Side-chain replacements in a minibinder against BamHI

The target is the type-2 restriction enzyme BamHI.

Target sequence: MITKLYNYRSGESVVPKDQLQGVCNILSSVNPHVRKNTVSEIREVILSGLAIQGWSGAFRIDVASKITISSYKDGIGLCLQTGNISRIYADLLKLQSLYLKGKIKAGIIILPQKVLAIKLASNMVSYERLVGELSIFNQVISMPLVIIGFNAEELL

Starting binder sequence: GKESFNLSAFINMLAYAVKVEESHKEKIKAALKKEFMKDKEFKEILEKSKKSKNTLKVALKFFKFFKKKGIKKAKAIIKKVEQ

Modelled complex:
Amino acid sequence: MITKLYNYRSGESVVPKDQLQGVCNILSSVNPHVRKNTVSEIREVILSGLAIQGWSGAFRIDVASKITISSYKDGIGLCLQTGNISRIYADLLKLQSLYLKGKIKAGIIILPQKVLAIKLASNMVSYERLVGELSIFNQVISMPLVIIGFNAEELL
Amino acid sequence: GKESFNLSAFINMLAYAVKVEESHKEKIKAALKKEFMKDKEFKEILEKSKKSKNTLKVALKFFKFFKKKGIKKAKAIIKKVEQ
Repeated sequence: MITKLYNYRSGESVVPKDQLQGVCNILSSVNPHVRKNTVSEIREVILSGLAIQGWSGAFRIDVASKITISSYKDGIGLCLQTGNISRIYADLLKLQSLYLKGKIKAGIIILPQKVLAIKLASNMVSYERLVGELSIFNQVISMPLVIIGFNAEELL
Repeated sequence: GKESFNLSAFINMLAYAVKVEESHKEKIKAALKKEFMKDKEFKEILEKSKKSKNTLKVALKFFKFFKKKGIKKAKAIIKKVEQ
């Protein structure tokens, strides 16, 4: 898949280069056509590739809670978001909570670019929307972030 | 655009997963590709990837191959190259 990166609060300077390159390599390994079940298959590929690279899978934000982020590795929290817009705000809150606890030093958020998101679902959050809105949350979101937007070549 | 699987990106992913030294990375990637091209199961997955309408399912087959025997092959090559 084709990717775009956005740095929030110098996220790329904090995320280890090898981890970030590893995530980008998973995304680059496939180039799907949009079809029925494409969302679930995209998620399975990304999460399986992260597991091979030693990412934890679902990581609880608190020992007493079932609330999770998508994955964790070596002080980096990761959220894969293919849901509606309200879910991205929950991801920001979860990652920020882990940052304030000292569990993470930066976050990664992976989500579709707008052209792909509208093809996958009518209400799916996009890379462009998150990037455009992040500055509104500057008083609340203090952690370094790398935002990774993916797209399919057929939509270029 | 034609649906496709990027073998180079897959090999790069494997090199990062097994923590290849940066100075050896290109040599090890070339050796990994050569070794995997000898494996019948890998070649079958690769040939299916050229004909497949669903590269996401093909990628999952490569990930299963990597977990099953690809990691072991990669570690053996790394030991040989980094000696």

All structures described here, and every gain, loss or lack of change in binding, are computed estimates rather than measurements.

Design 1. With Glu3→Tyr in the binder's N-terminal loop, predicted binding holds relative to the reference, the best design so far and here the starting binder. Glu3 hydrogen-bonds to target His33 and forms a salt bridge with Arg35, whereas tyrosine only lies against target His33 and Glu154. The new packing may offset the lost polar bonds. Glu3 stays.

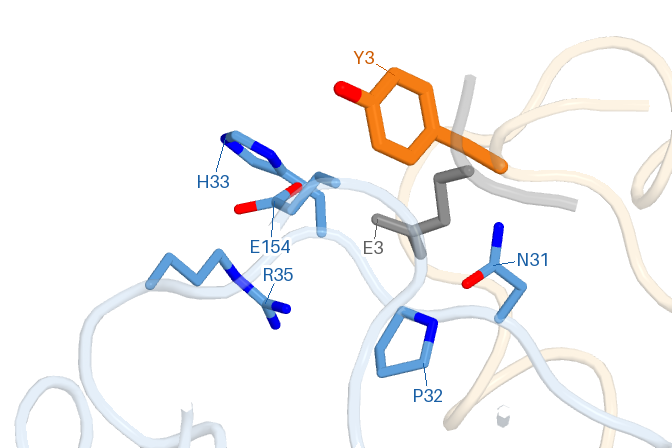
Binder Glu3→Tyr beside target His33, Arg35 and Glu154, with the old side chain gray, the new one orange and target residues blue. In every panel, a dashed line is a polar contact in that particular model; some don't hold up in repeat predictions, and the text doesn't count them.

Design 2. Met13→Val, in helix 1, is predicted to make the binder far more potent than the reference. Methionine contacts target Ile26 and Gln53; valine keeps Ile26 and hydrogen-bonds to Gln53 through its backbone. Binder Phe10 gains contact with target Ser29, and binder Tyr16 with target Gly22 and Asn25, although some N-terminal contacts lapse. The shorter side chain probably lets the helix sit closer. This becomes the reference.

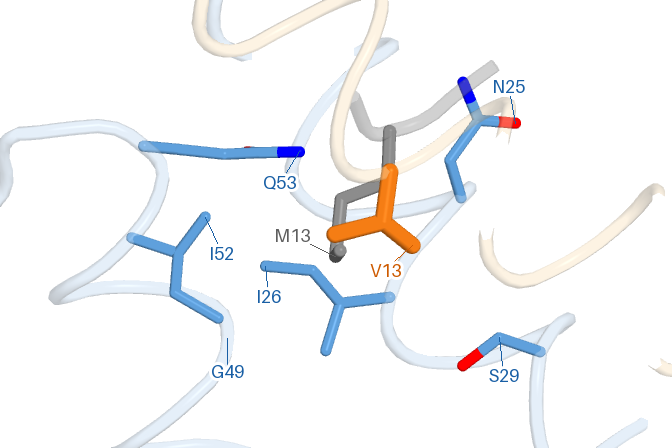
Binder Met13→Val with target Asn25, Ile26 and Gln53.

Design 3. Swapped into helix 4 of the reference, Ala59→Ser, Phe63→Leu and Phe66→Asn severely impair predicted binding. The original residues cover target Val45, Ser48, Gly49 and Ile52, and the variant cannot be placed reliably on the target. A smaller, more polar face plausibly suits this largely nonpolar patch poorly, but the individual effects are unresolved. None is kept.

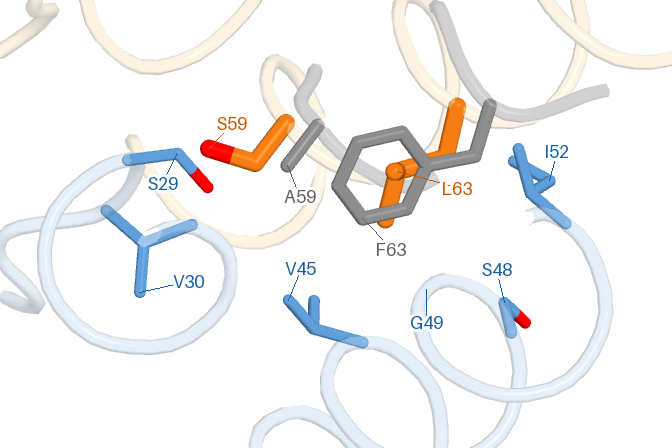
Binder Phe63→Leu and Ala59→Ser with target Val45, Ser48, Gly49 and Ile52.

Design 4. Binding with Asn54→Glu, in the loop before helix 4, is expected to stay about the same. Asparagine touches target Arg35 and hydrogen-bonds to Glu41, while glutamate makes no lasting contact. Some nearby contacts also lapse, and binder Leu56 picks up target Asn37. The asparagine's bond appears dispensable, but the reference is unchanged.

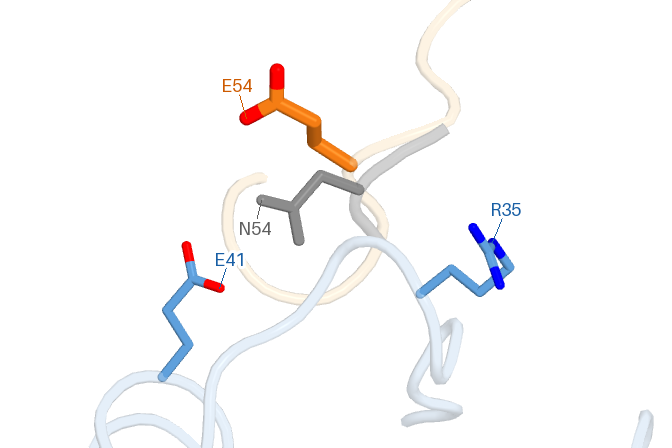
Binder Asn54→Glu with target Arg35 and Glu41.

Design 5. Lys53→Asp, in the same loop, leaves the binder about as potent as the reference in the prediction. Lysine's backbone hydrogen-bonds to target Arg35, and aspartate only grazes target His33 and Arg35. Charge may matter little because the original contact does not use the side chain. Lys53 stays.

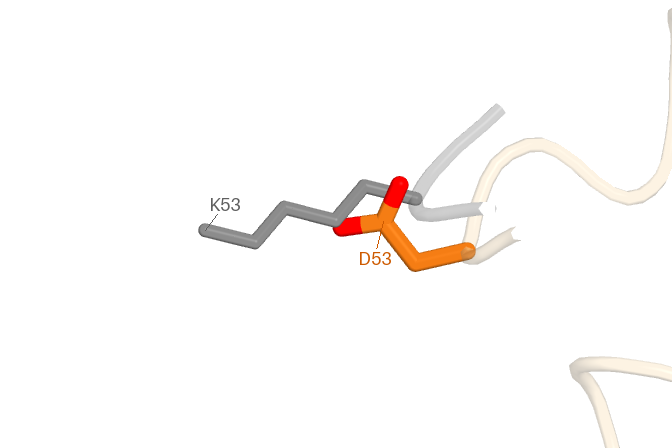
Binder Lys53→Asp, with no target residue near enough to draw.

Design 6. Introduced into helix 4, Val58→Met does not appreciably alter computed binding. Neither side chain makes a persistent contact with the target, which probably explains the tolerance. The replacement is not adopted.

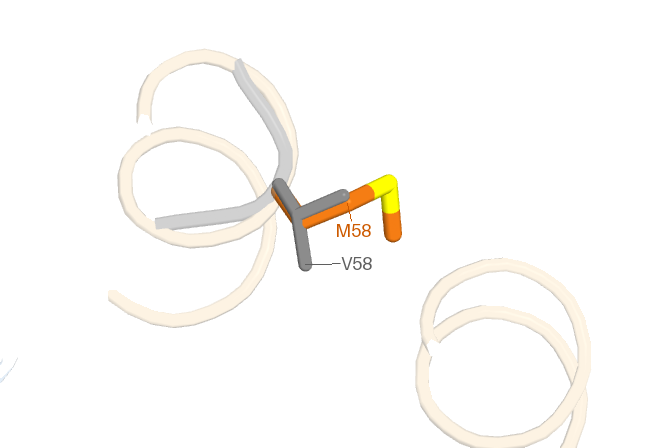
Binder Val58→Met, with no target residue within drawing range.

Design 7. With Lys57→Arg in helix 4, modelled binding holds. Lysine lies against target Glu41 and forms a salt bridge with it; arginine keeps the contact and the positive charge but not the bridge. That particular pairing seems to contribute little. Lys57 stays.

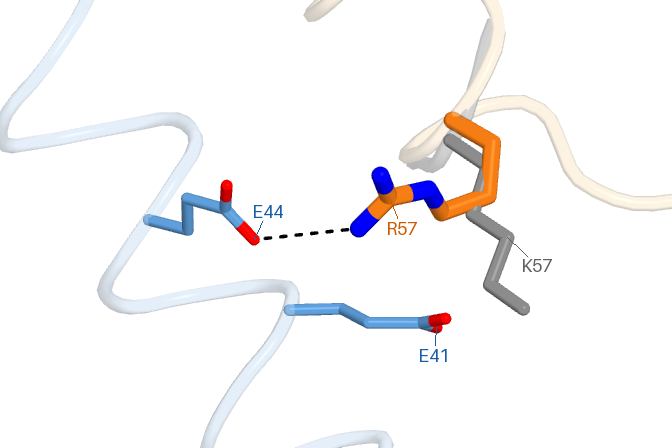
Binder Lys57→Arg with target Glu41 and Glu44.

Design 8. Phe10→Leu, in helix 1, is predicted to make the binder more potent. Phenylalanine contacts target Ser29 and Val30, and leucine only Ser29, while binder Lys67 gains packing and a hydrogen bond with target Ser48. The local contacts do not explain the gain, though a smaller residue may let the helices settle differently. This becomes the reference.

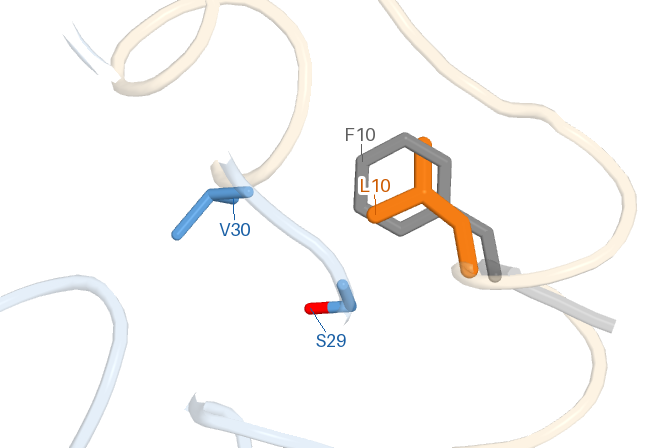
Binder Phe10→Leu with target Ser29 and Val30.

Design 9. Placed together in the reference, Leu10→Ile, Tyr16→Thr and Asn54→Ser weaken predicted binding. Isoleucine only brushes target Ser29. The Tyr16 ring covers target Gln21, Gly22 and Asn25, whereas threonine loses Gln21, reaches Gln53 and hydrogen-bonds to Asn25. Serine bonds to target Arg35 in place of Glu41. Since position 54 tolerates glutamate, reduced packing by helix 1 is the likelier cause, although no replacement is isolated. All are discarded.

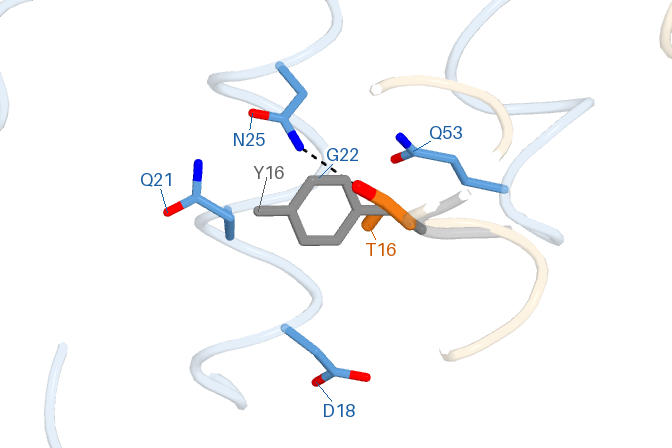
Binder Tyr16→Thr with target Gln21, Gly22, Asn25 and Gln53.

Design 10. With Asn54→Arg, Lys57→Asp and Phe66→Met, computed binding worsens sharply. Arg54 trades target Arg35 and Glu41 for Lys36, Asp57 brings a negative charge close to target Glu41, and Met66 still contacts target Ile52. Binder Ala59 also loses target Val45, and binder Lys67 loses target Ser48. Charge repulsion is a plausible contributor, but it cannot be separated from the other changes. The reference stands.

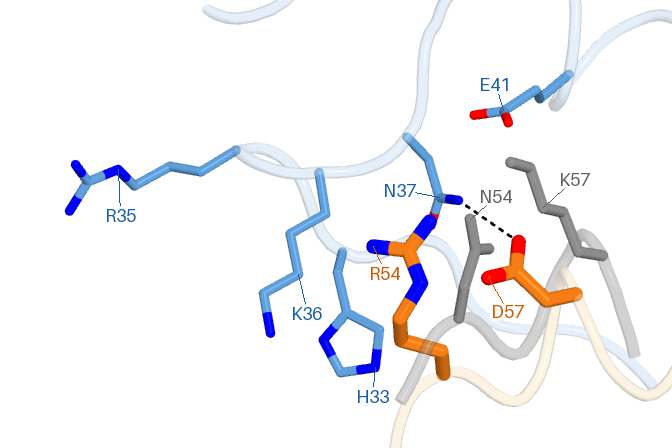
Binder Asn54→Arg and Lys57→Asp with target Arg35, Lys36 and Glu41.

Design 11. Phe63→Ala, in helix 4, is expected to render the binder far less potent. The ring spans target Val45, Ser48, Gly49 and Ile52, and with alanine no dependable binding arrangement emerges. Glycine has no side chain, so target Gly49 likely leaves a hollow that a ring fills and a methyl group cannot. This loss alone could account for design 3. Phe63 stays.

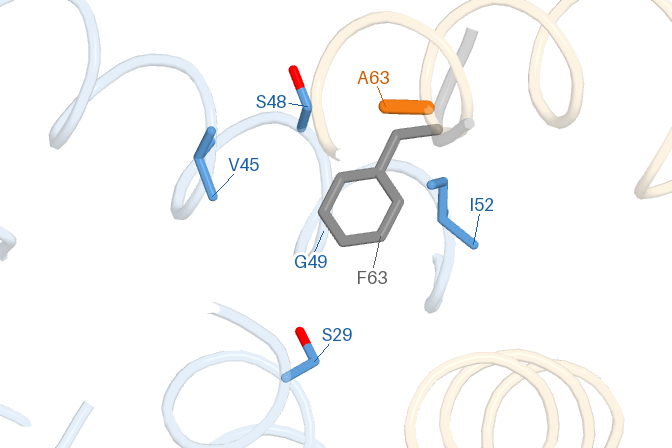
Binder Phe63→Ala with target Val45, Ser48, Gly49 and Ile52.

Design 12. Swapped into helix 4, Ile71→Leu leaves predicted binding essentially unaltered. Both isomers make only glancing contact with target Ile52, so their different branching probably matters little at this edge. Ile71 stays.

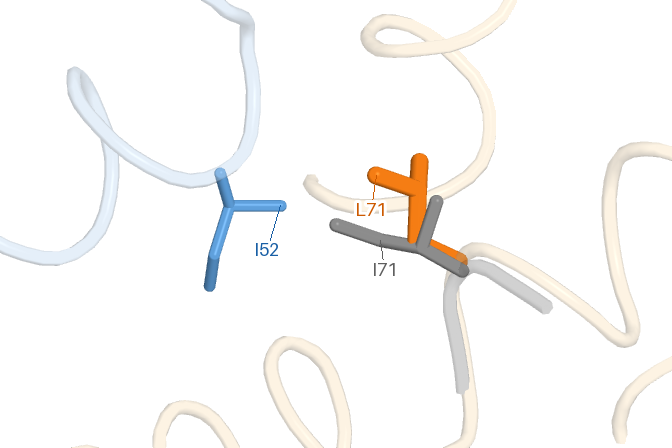
Binder Ile71→Leu with target Ile52.

Design 13. Binding with Leu60→His, in helix 4, holds in the prediction. Leucine rests against target Glu44 and Val45, and histidine against Glu44 alone. Binder Lys67 shifts from target Ser48 to Ala51, and binder Val13 gains packing with target Gln53. Bordering an acidic residue, this position apparently accepts a more polar side chain. The replacement is not carried forward.

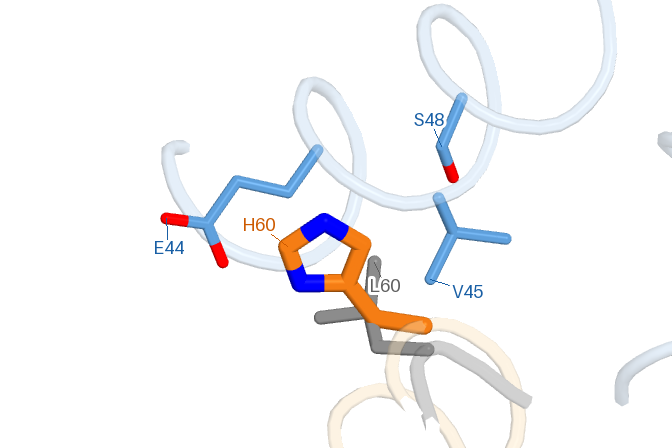
Binder Leu60→His with target Glu44 and Val45.

Design 14. Lys2→Pro, Ala17→Gly and Ala59→Val together make the binder more potent in the prediction. Pro2 lightly touches target Asn31 and His33, where lysine has no stable contact. Gly17, in helix 1, gives up most of alanine's contact with target Ile52 and Gln53. Val59 keeps target Val45 and adds Val30. Binder Glu3, Ser4 and Asn6 gain backbone hydrogen bonds to target His33, Asn31 and Ser29, respectively, while binder Lys67 loses target Ser48. A stiffer loop and fuller nonpolar packing may both help, but no single replacement can be credited. All three enter the reference.

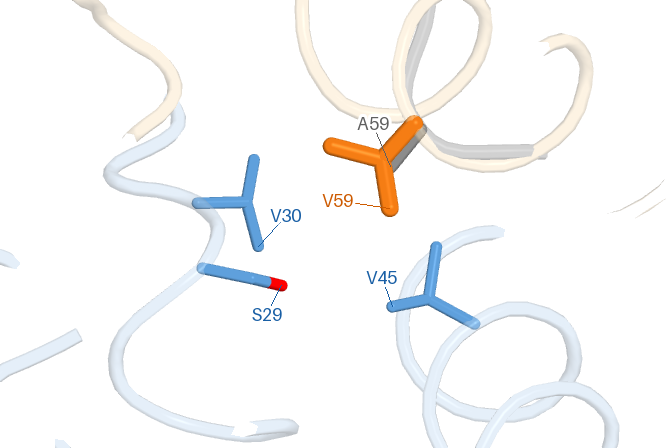
Binder Ala59→Val with target Ser29, Val30 and Val45.

Design 15. Introduced into helix 4, Phe66→Trp has no clear effect on modelled binding. Either ring lies against target Ile52, and the larger one finds no new partner, suggesting that phenylalanine already supplies the useful surface. Phe66 stays.

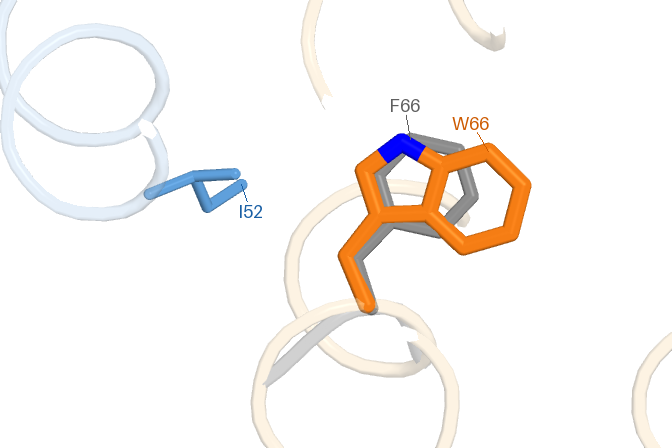
Binder Phe66→Trp with target Ile52.

Design 16. With Asn12→Ala in helix 1, predicted binding worsens greatly. Alanine still touches target Asn25 but cannot reproduce asparagine's hydrogen bond to it. Binder Gly1 and Glu3 also lose backbone bonds to target His33, and Glu3 loses its salt bridge with target Arg35, while binder Asn54 and Leu56 gain contacts with target Asn37. The amide pairing may therefore help position the whole binder. Asn12 stays.

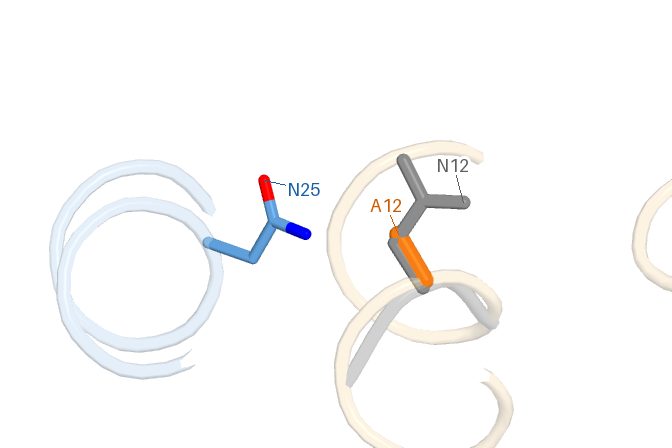
Binder Asn12→Ala with target Asn25.

The best overall is design 14, which carries Lys2→Pro, Phe10→Leu, Met13→Val, Ala17→Gly and Ala59→Val. Its interface is modelled with confidence, and it is predicted to bind far better than the starting binder.

Final binder sequence: GPESFNLSALINVLAYGVKVEESHKEKIKAALKKEFMKDKEFKEILEKSKKSKNTLKVVLKFFKFFKKKGIKKAKAIIKKVEQ

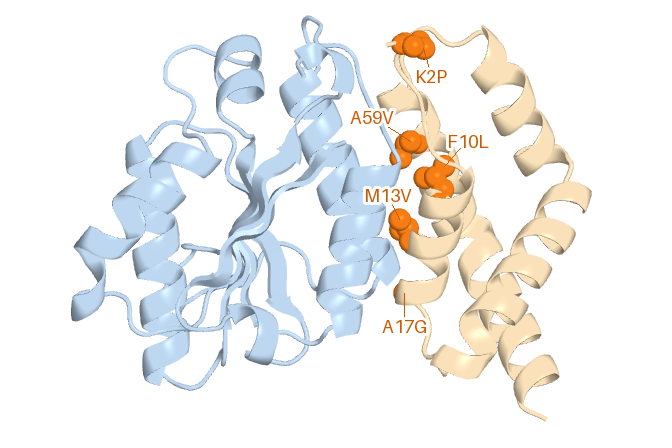
The final complex, with the target pale blue, the binder pale orange and side chains that differ from the start as orange spheres.

The predictions favor a binder that covers the target's nonpolar patch with helix 4. A large ring at binder position 63, over target Val45, Gly49 and Ile52, is the clearest need. Around it, Leu56 and Val59 meet target Val30 and Val45, and phenylalanine or tryptophan at 66 meets target Ile52, although Leu56 is never varied and Val59 is tested only in combination.

On helix 1, the predictions favor valine over methionine at 13, against target Ile26, and leucine over phenylalanine at 10, against target Ser29. They also favor asparagine at 12, hydrogen-bonded to target Asn25, and less certainly tyrosine at 16. The N-terminal loop adds backbone hydrogen bonds along target Ser29, Asn31 and His33.

Binder positions 3, 53, 54, 58, 60 and 71 tolerate the single replacements tried, without predicted gain, and 57 accepts either lysine or arginine. The clearest changes to avoid are cutting Phe63 or Asn12 back to alanine. Combined replacements also caution against a smaller, more polar helix 4 face and an acidic residue beside target Glu41.